Biochemist: An arginine sits amid the helical face of this site, with charged neighbours on one side and a hydrophobic patch on the other. The target is a RusA family crossover junction endodeoxyribonuclease from Helicobacter, and the binder is a nanobody, numbered sequentially rather than by an antibody scheme.

Target: MHLDIEFKTEKIPSVNHTYSMGKNGVFKEKEVSCFQRELSVFANIQAQKQKARFFKGEQLEVALTFSVKNMRRDLDNMLKPVLDALQGIVFKNDCQIMRLTCIKKESKKAYELVYISVSEWNP

Starting nanobody: QVQLVESGGGLVQAGGSLRLSCVVSGSISDDYIMGWYRQAPGKQRELVAAIFRSGTLGYVDSVKGRFTISKDNAKKTVYLQMNSLKPEDTADYFCNLDDPDEGFTQVWGQGTQVTVSS

A model of the two together, with the target as the first chain:
């Protein structure tokens, strides 16, 4: 069983501008929070459309492809916003991820894109 | 502080229509993210429809083609037009708002009950 998501966005955010919990008056950047919430909602719609069950305890393989307009963007800084958006929607916790494959490539479009594939890990 | 009040629920025969309203009170930006959710007895709350900041609309498959989400910024109201209602649509319906300019706190309404009879 697997879930495939193609999410279009104006810009994929960078973790370097994210900050921790808001309890102490420190805010996440607006664009990081908006990206995460919209991706969470979109992933929820896609999971229902694809009849993908929530992965509550399974070991997972996750593949991410980032299509970006600026190739100077660091690949690893884009991971956390995406994985956080899927937690609680697609899978319970990112500790379930046994293999994570990430690709960055240049976008030829006016928008950026995150392709996400989540499946059970079969070693 | 932002508050949401749903209305428009009720009892309707299968095949009928209802229009739900969610009135937003308080100060909000025009680029808020909004969704309608529903909860049937004994089930968890599930997404029904959403309005993205771009204005793009999203629907779950079970309601696509039958339900329409929209908003009227002048009235600070978000709507869910529900057509061709089925008994499976019976639930409490809730609107949810996430205002990016208000510290990203999710706000929920109290809900409005929709009952669809056979």
């Amino acid at each position: 069983m697997h879930l495939d998501i193609e999410f279009k966005t104006e810009k994929i955010p960078s973790v370097n501008h994210t900050y921790s919990m808001g309890k102490n008056g420190v805010f996440k950047e607006k664009e990081v929070s908006c990206f995460q919430r919209e991706l969470s909602v979109f992933a929820n719609i896609q999971a229902q459309k694809q009849k993908a069950r929530f992965f509550k305890g399974e070991q997972l393989e996750v593949a991410l492809t980032f299509s970006v307009k600026n190739m100077r963007r660091d690949l690893d800084n884009m991971l956390k916003p995406v994985l956080d958006a899927l937690q609680g929607i697609v899978f319970k916790n990112d500790c379930q991820i046994m293999r994570l494959t990430c690709i960055k490539k240049e976008s030829k479009k006016a928008y950026e894109l995150v392709y996400i594939s989540v499946s059970e890990w079969n070693p | 502080q932002v508050q949401l009040v749903e209305s428009g629920g009720g009892l309707v025969q299968a095949g009928g229509s209802l229009r739900l309203s969610c009135v937003v009170s308080g100060s909000i930006s025009d680029d808020y993210i909004m969704g309608w959710y529903r909860q049937a007895p004994g089930k968890q709350r599930e997404l029904v429809a959403a309005i993205f900041r771009s204005g793009t609309l999203g629907y779950v498959d079970s309601v696509k083609g039958r339900f329409t989400i929209s908003k009227d910024n002048a009235k600070k109201t978000v709507y869910l037009q529900m057509n061709s209602l089925k008994p499976e649509d019976t639930a409490d319906y809730f609107c949810n708002l996430d205002d990016p300019d208000e510290g990203f706190t999710q706000v929920w309404g109290q809900g409005t009950q929709v009952t669809v009879s056979s």

Structural biologist: Every structure and binding outcome here is computed, with no experiment behind it.

Biochemist: The first mutant is Glu102Asp, at a CDR3 residue with no lasting target contact. How does predicted engagement change?

Structural biologist: It strengthens, making this the current lead. Asp102 makes no lasting contact either, so the contacts don't explain the gain.

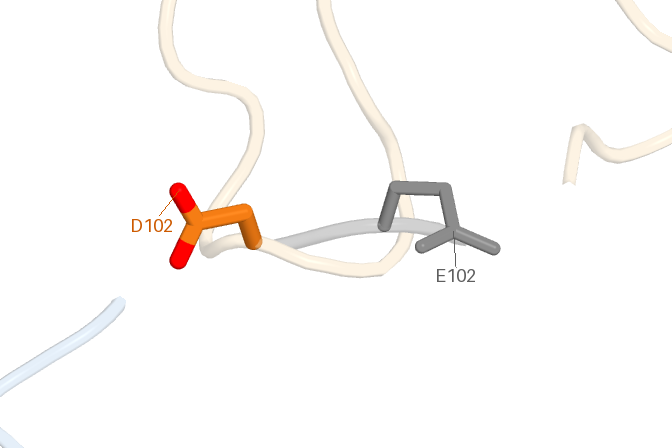
Glu102Asp, with the old side chain gray and the new one orange; target residues, blue in these close-ups, are too distant to appear. Only one of the repeated predictions is pictured each time, with dashes for its possible hydrogen bonds; the text counts only contacts that most of the models share.

Biochemist: Next come Ile33Leu and Thr56Arg. In CDR1, Ile33 rests against the target's Arg37 and Glu38, while Thr56 in CDR2 has no regular partner. Are they tolerated?

Structural biologist: Yes, predicted affinity even improves, and both are kept. Leu33 additionally reaches the target's Val41, and Arg56 grazes its Phe42. Extra hydrophobic contact may outweigh the lost hydrogen bonds from the binder's Tyr37 and Asn96 to the target's Arg37, but neither replacement can take sole credit.

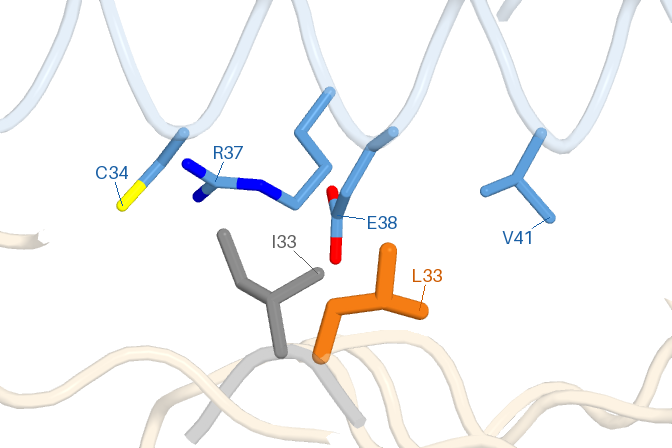
Ile33Leu beside target Cys34, Arg37, Glu38 and Val41.

Biochemist: With Tyr59Lys and Gln106Asp, Tyr59 in CDR2 starts out brushing the target's Ile45, and Gln106 in CDR3 lies against its Arg37. True or false: this binds less well than the current lead?

Structural biologist: True, far less well in the prediction. Asp106 loses Arg37 despite its complementary charge, and the binder's Leu47 loses the target's Val41. Lys59 skims the target's Ile45 and Lys49, where like charges may repel. Either replacement could be responsible.

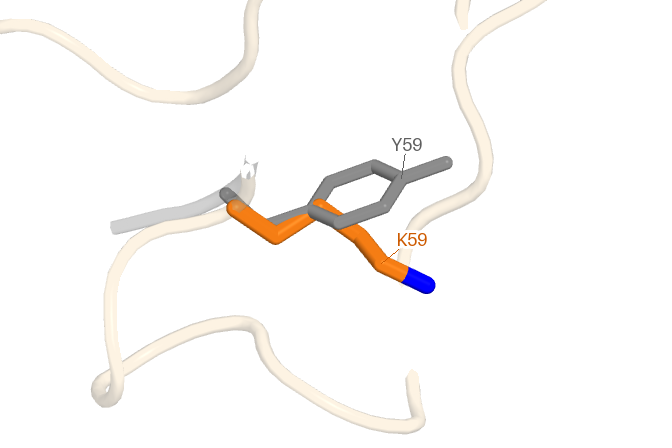
Tyr59Lys, with no target residue near enough to draw.

Biochemist: What is your verdict on Asp31Arg with Arg56Pro? Asp31 in CDR1 forms a salt bridge with the target's Lys30, and Arg56 grazes its Phe42.

Structural biologist: Very unfavourable: predicted binding falls sharply, and the binder cannot be placed reliably. Arg31 might repel Lys30, or proline might distort CDR2.

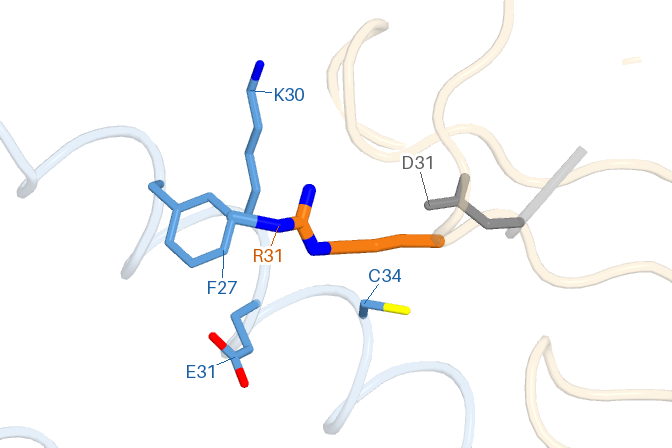
Asp31Arg near target Phe27, Lys30, Glu31 and Cys34.

Biochemist: Would Leu33Met with Phe104Ala mature affinity? Leu33 meets the target's Arg37, Glu38 and Val41; Phe104 in CDR3 leans on its Lys30 and makes a backbone hydrogen bond with Arg37.

Structural biologist: Yes, by prediction, and this becomes the current lead. Met33 keeps the same partners, while Ala104 only skims the target's Lys30, Ser33 and Cys34. Flexible methionine may fit better, though the two effects aren't separated.

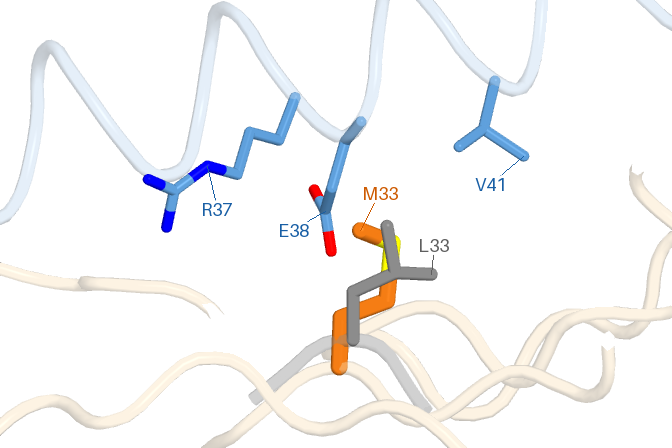
Leu33Met against target Arg37, Glu38 and Val41.

Biochemist: How do Ser29Gln and Pro100His change engagement? Ser29 in CDR1 has no persistent contact, and Pro100 in CDR3 brushes the target's Lys30.

Structural biologist: Modelled engagement is essentially unchanged, so neither is kept. Gln29 hydrogen-bonds to Lys30, and His100 rests against Lys30 and the target's Cys34. Contacts at this edge may be worth little.

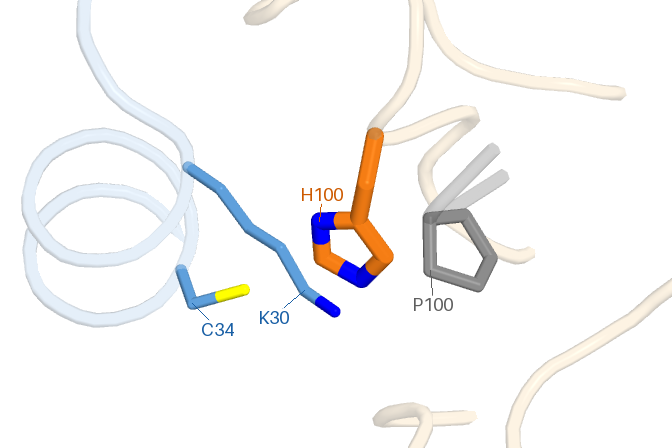
Pro100His beside target Lys30 and Cys34.

Biochemist: Asp98 in CDR3 lies against the target's Arg37 and forms a salt bridge with it. Is Asp98Tyr tolerated?

Structural biologist: No, predicted affinity drops. Tyr98 touches Arg37 and the target's Ser33, hydrogen-bonding to the latter's backbone, but cannot replace the charge. The binder's Gln106 and Leu47 also lose Arg37 and Val41, respectively. New contacts from its Asp31 to the target's Lys30 and its Met33 to Cys34 apparently don't compensate.

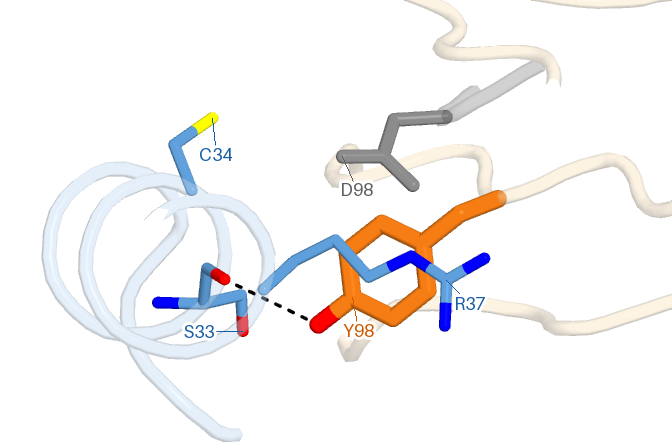
Asp98Tyr near target Ser33, Cys34 and Arg37.

Biochemist: Take Met33Leu with Ala104Tyr. Met33 sits against the target's Arg37, Glu38 and Val41, and Ala104 skims its Lys30, Ser33 and Cys34. True or false: binding falls below the current lead's?

Structural biologist: True, it is predicted to bind less well. Leu33 keeps the same partners and Tyr104 leans on Lys30 and Ser33, so the contacts offer no clear cause.

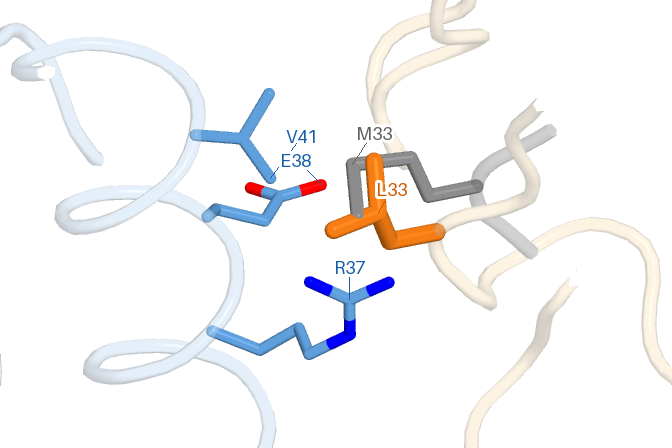
Met33Leu against target Arg37, Glu38 and Val41.

Biochemist: And your verdict on Ala104Tyr alone, replacing those same light contacts?

Structural biologist: Neutral; predicted binding is flat, and alanine stays. Tyr104 settles against the target's Lys30, Ser33 and Cys34, and the binder's Asp31 gains a salt bridge to Lys30. The previous loss therefore seems to involve Leu33, at least alongside tyrosine.

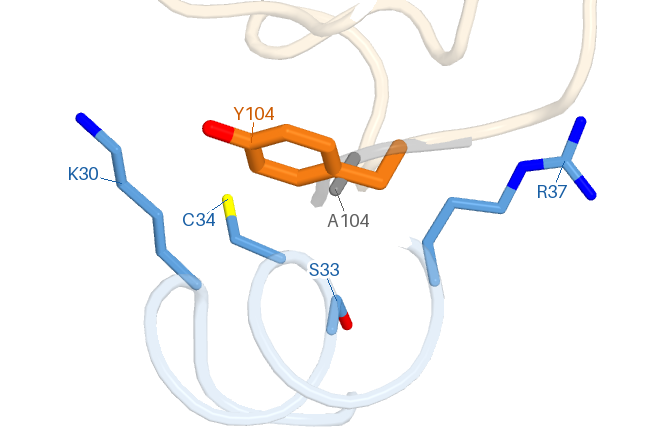
Ala104Tyr beside target Lys30, Ser33, Cys34 and Arg37.

Biochemist: Would Met33Leu with Pro100Ala mature affinity? Met33 has its usual partners, and Pro100 brushes the target's Lys30.

Structural biologist: No, computed affinity stays flat, and the current lead stands. Leu33 retains the target's Arg37, Glu38 and Val41, Ala100 grazes its Lys30 and Cys34, and the binder's Asp61 gains contact with its Lys49. Leucine's cost appears to depend on context.

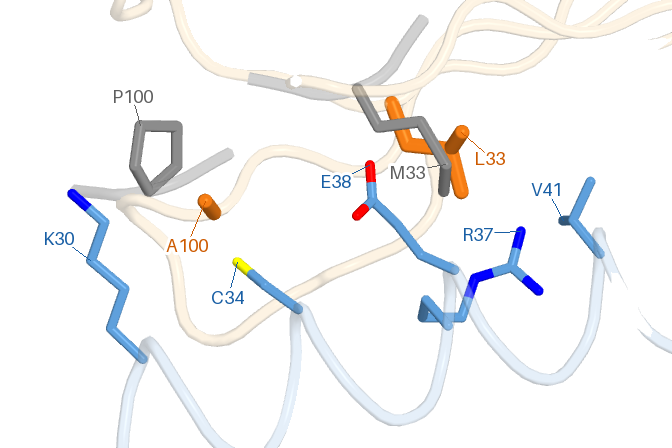
Met33Leu and Pro100Ala with target Lys30, Cys34, Arg37, Glu38 and Val41.

Biochemist: In CDR2, Arg56 now rests on the target's Phe42, and Gly58 just reaches its Ile45. How do Arg56Ala and Gly58Phe change engagement?

Structural biologist: Predicted engagement weakens greatly, with no dependable binding arrangement. A ring at 58 may crowd the helix, though removing the arginine could contribute.

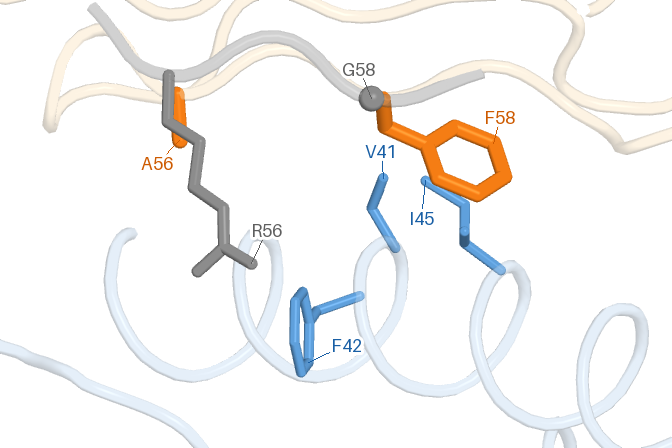
Arg56Ala and Gly58Phe overlaid on the earlier pose, near target Val41, Phe42 and Ile45.

Biochemist: Is Gly58Ile tolerated alone, at that glycine by the target's Ile45?

Structural biologist: No, predicted affinity falls steeply, again without a trustworthy pose. Bulk here is enough by itself, probably because space is tight or the backbone needs glycine.

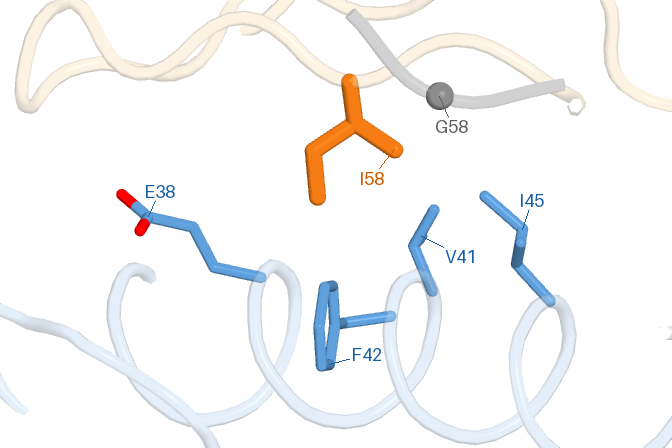
Gly58Ile near target Glu38, Val41, Phe42 and Ile45.

Biochemist: Ala104 still skims the target's Lys30, Ser33 and Cys34. True or false: Ala104Asn binds less well than the current lead?

Structural biologist: False; it is expected to bind about as well, and isn't kept. Asn104 holds no lasting contact, suggesting that this position contributes little.

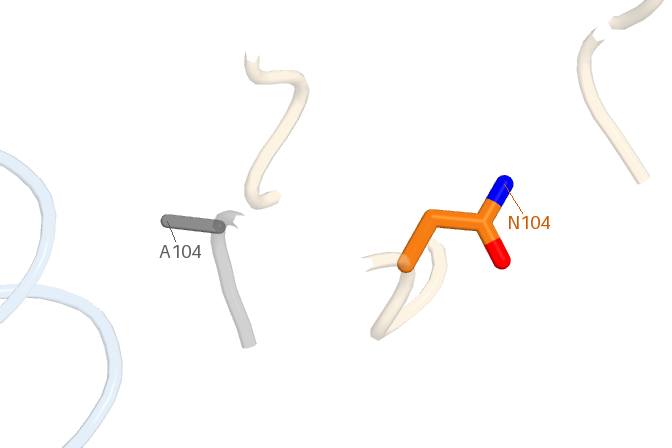
Ala104Asn, with no target residue within drawing range.

Biochemist: What about Arg56Asp with Thr105Gly? Arg56 rests on the target's Phe42, and Thr105 in CDR3 has no regular partner.

Structural biologist: Favourable; predicted binding rises, giving a new current lead. Asp56 lightly touches the target's Lys8, on a strand, while Gly105 stays out of contact. An acid may suit that lysine better than arginine does, or glycine may relax CDR3.

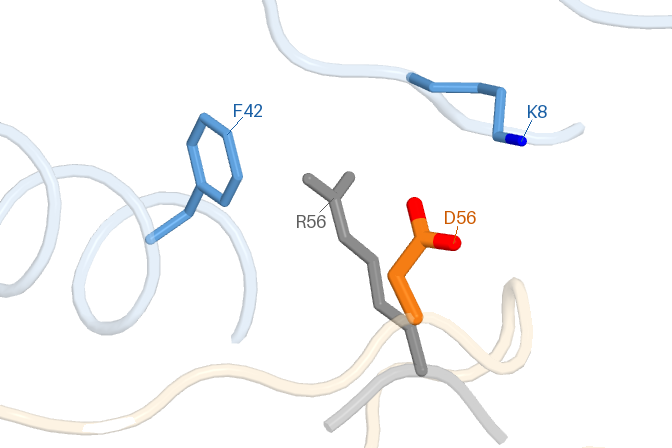
Arg56Asp near target Lys8 and Phe42.

Biochemist: Would Gly103Tyr with Gly105Ala mature affinity? In CDR3, Gly103 grazes the target's Lys30, and Gly105 has no steady partner.

Structural biologist: No, modelled affinity is level, so both glycines stay. Tyr103 leans on Lys30 and makes a backbone hydrogen bond with the target's Arg37, which Ala105 brushes. The binder's Asp102 reaches the target's Phe27, but its Gln106 loses a hydrogen bond to Arg37, perhaps cancelling the gains.

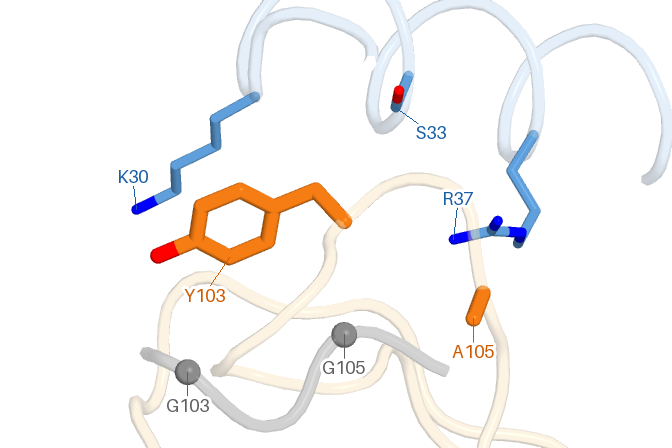
Gly103Tyr and Gly105Ala with target Lys30, Ser33 and Arg37, the old binder overlaid on the new pose.

Biochemist: How do Phe52Val and Tyr59Gln change engagement? Phe52 in CDR2 nestles against the target's Glu38, Val41 and Phe42, and Tyr59 brushes its Ile45.

Structural biologist: It weakens drastically in the prediction, and no credible pose emerges. Valine probably cannot fill the ring's space, although both mutants that replace Tyr59 fare badly, so that residue may matter too.

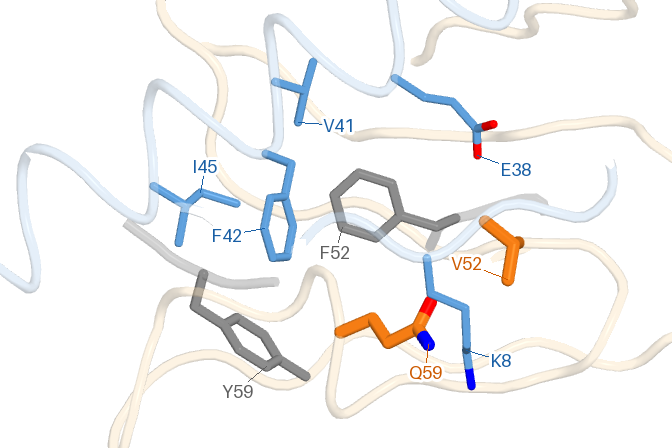
Phe52Val and Tyr59Gln overlaid on the earlier pose, near target Glu38, Val41, Phe42 and Ile45.

Biochemist: Are Asp98Trp and Pro100Trp tolerated? Asp98 lies against the target's Arg37, and Pro100 grazes its Lys30.

Structural biologist: No, predicted affinity declines. Trp100 meets the target's Lys30, Ser33 and Cys34, with a backbone hydrogen bond to Lys30, but Trp98 only skims Ser33. The binder's Met33 and Gln106 also lose Arg37. As with Tyr98, disruption around that arginine is the likely cost.

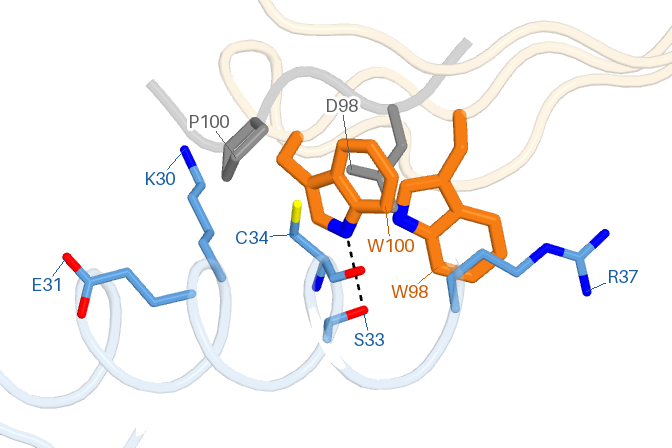
Asp98Trp and Pro100Trp near target Lys30, Ser33, Cys34 and Arg37.

Biochemist: Which design is best overall?

Structural biologist: The one carrying Ile33Met, Thr56Asp, Glu102Asp, Phe104Ala and Thr105Gly. It is predicted to bind far better than the start, with a confidently modelled interface.

Final nanobody: QVQLVESGGGLVQAGGSLRLSCVVSGSISDDYMMGWYRQAPGKQRELVAAIFRSGDLGYVDSVKGRFTISKDNAKKTVYLQMNSLKPEDTADYFCNLDDPDDGAGQVWGQGTQVTVSS

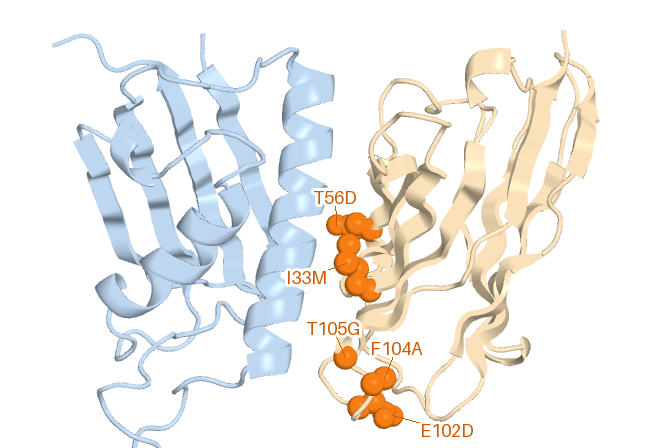
The final complex, with the target pale blue, the binder pale orange and the changed side chains as orange spheres.

Biochemist: So what does this target want from a binder?

Structural biologist: The predictions favour surrounding the target's Arg37 with an acid at binder position 98, glutamine at 106 and a flexible hydrophobic residue, preferably methionine, at 33. The binder's aromatic Phe52 and aliphatic framework Leu47 cover the target's Val41, Phe42 and Ile45 patch, while its Arg53 forms salt bridges with the target's Glu31 and Glu38; Leu47 and Arg53 are never varied. The predictions also favour keeping the binder's Gly58 and probably Tyr59, with aspartate at 56 a plausible match for the target's Lys8. Avoid bulk at 58 and aromatics at 98, and expect little from extra contacts around the target's Lys30.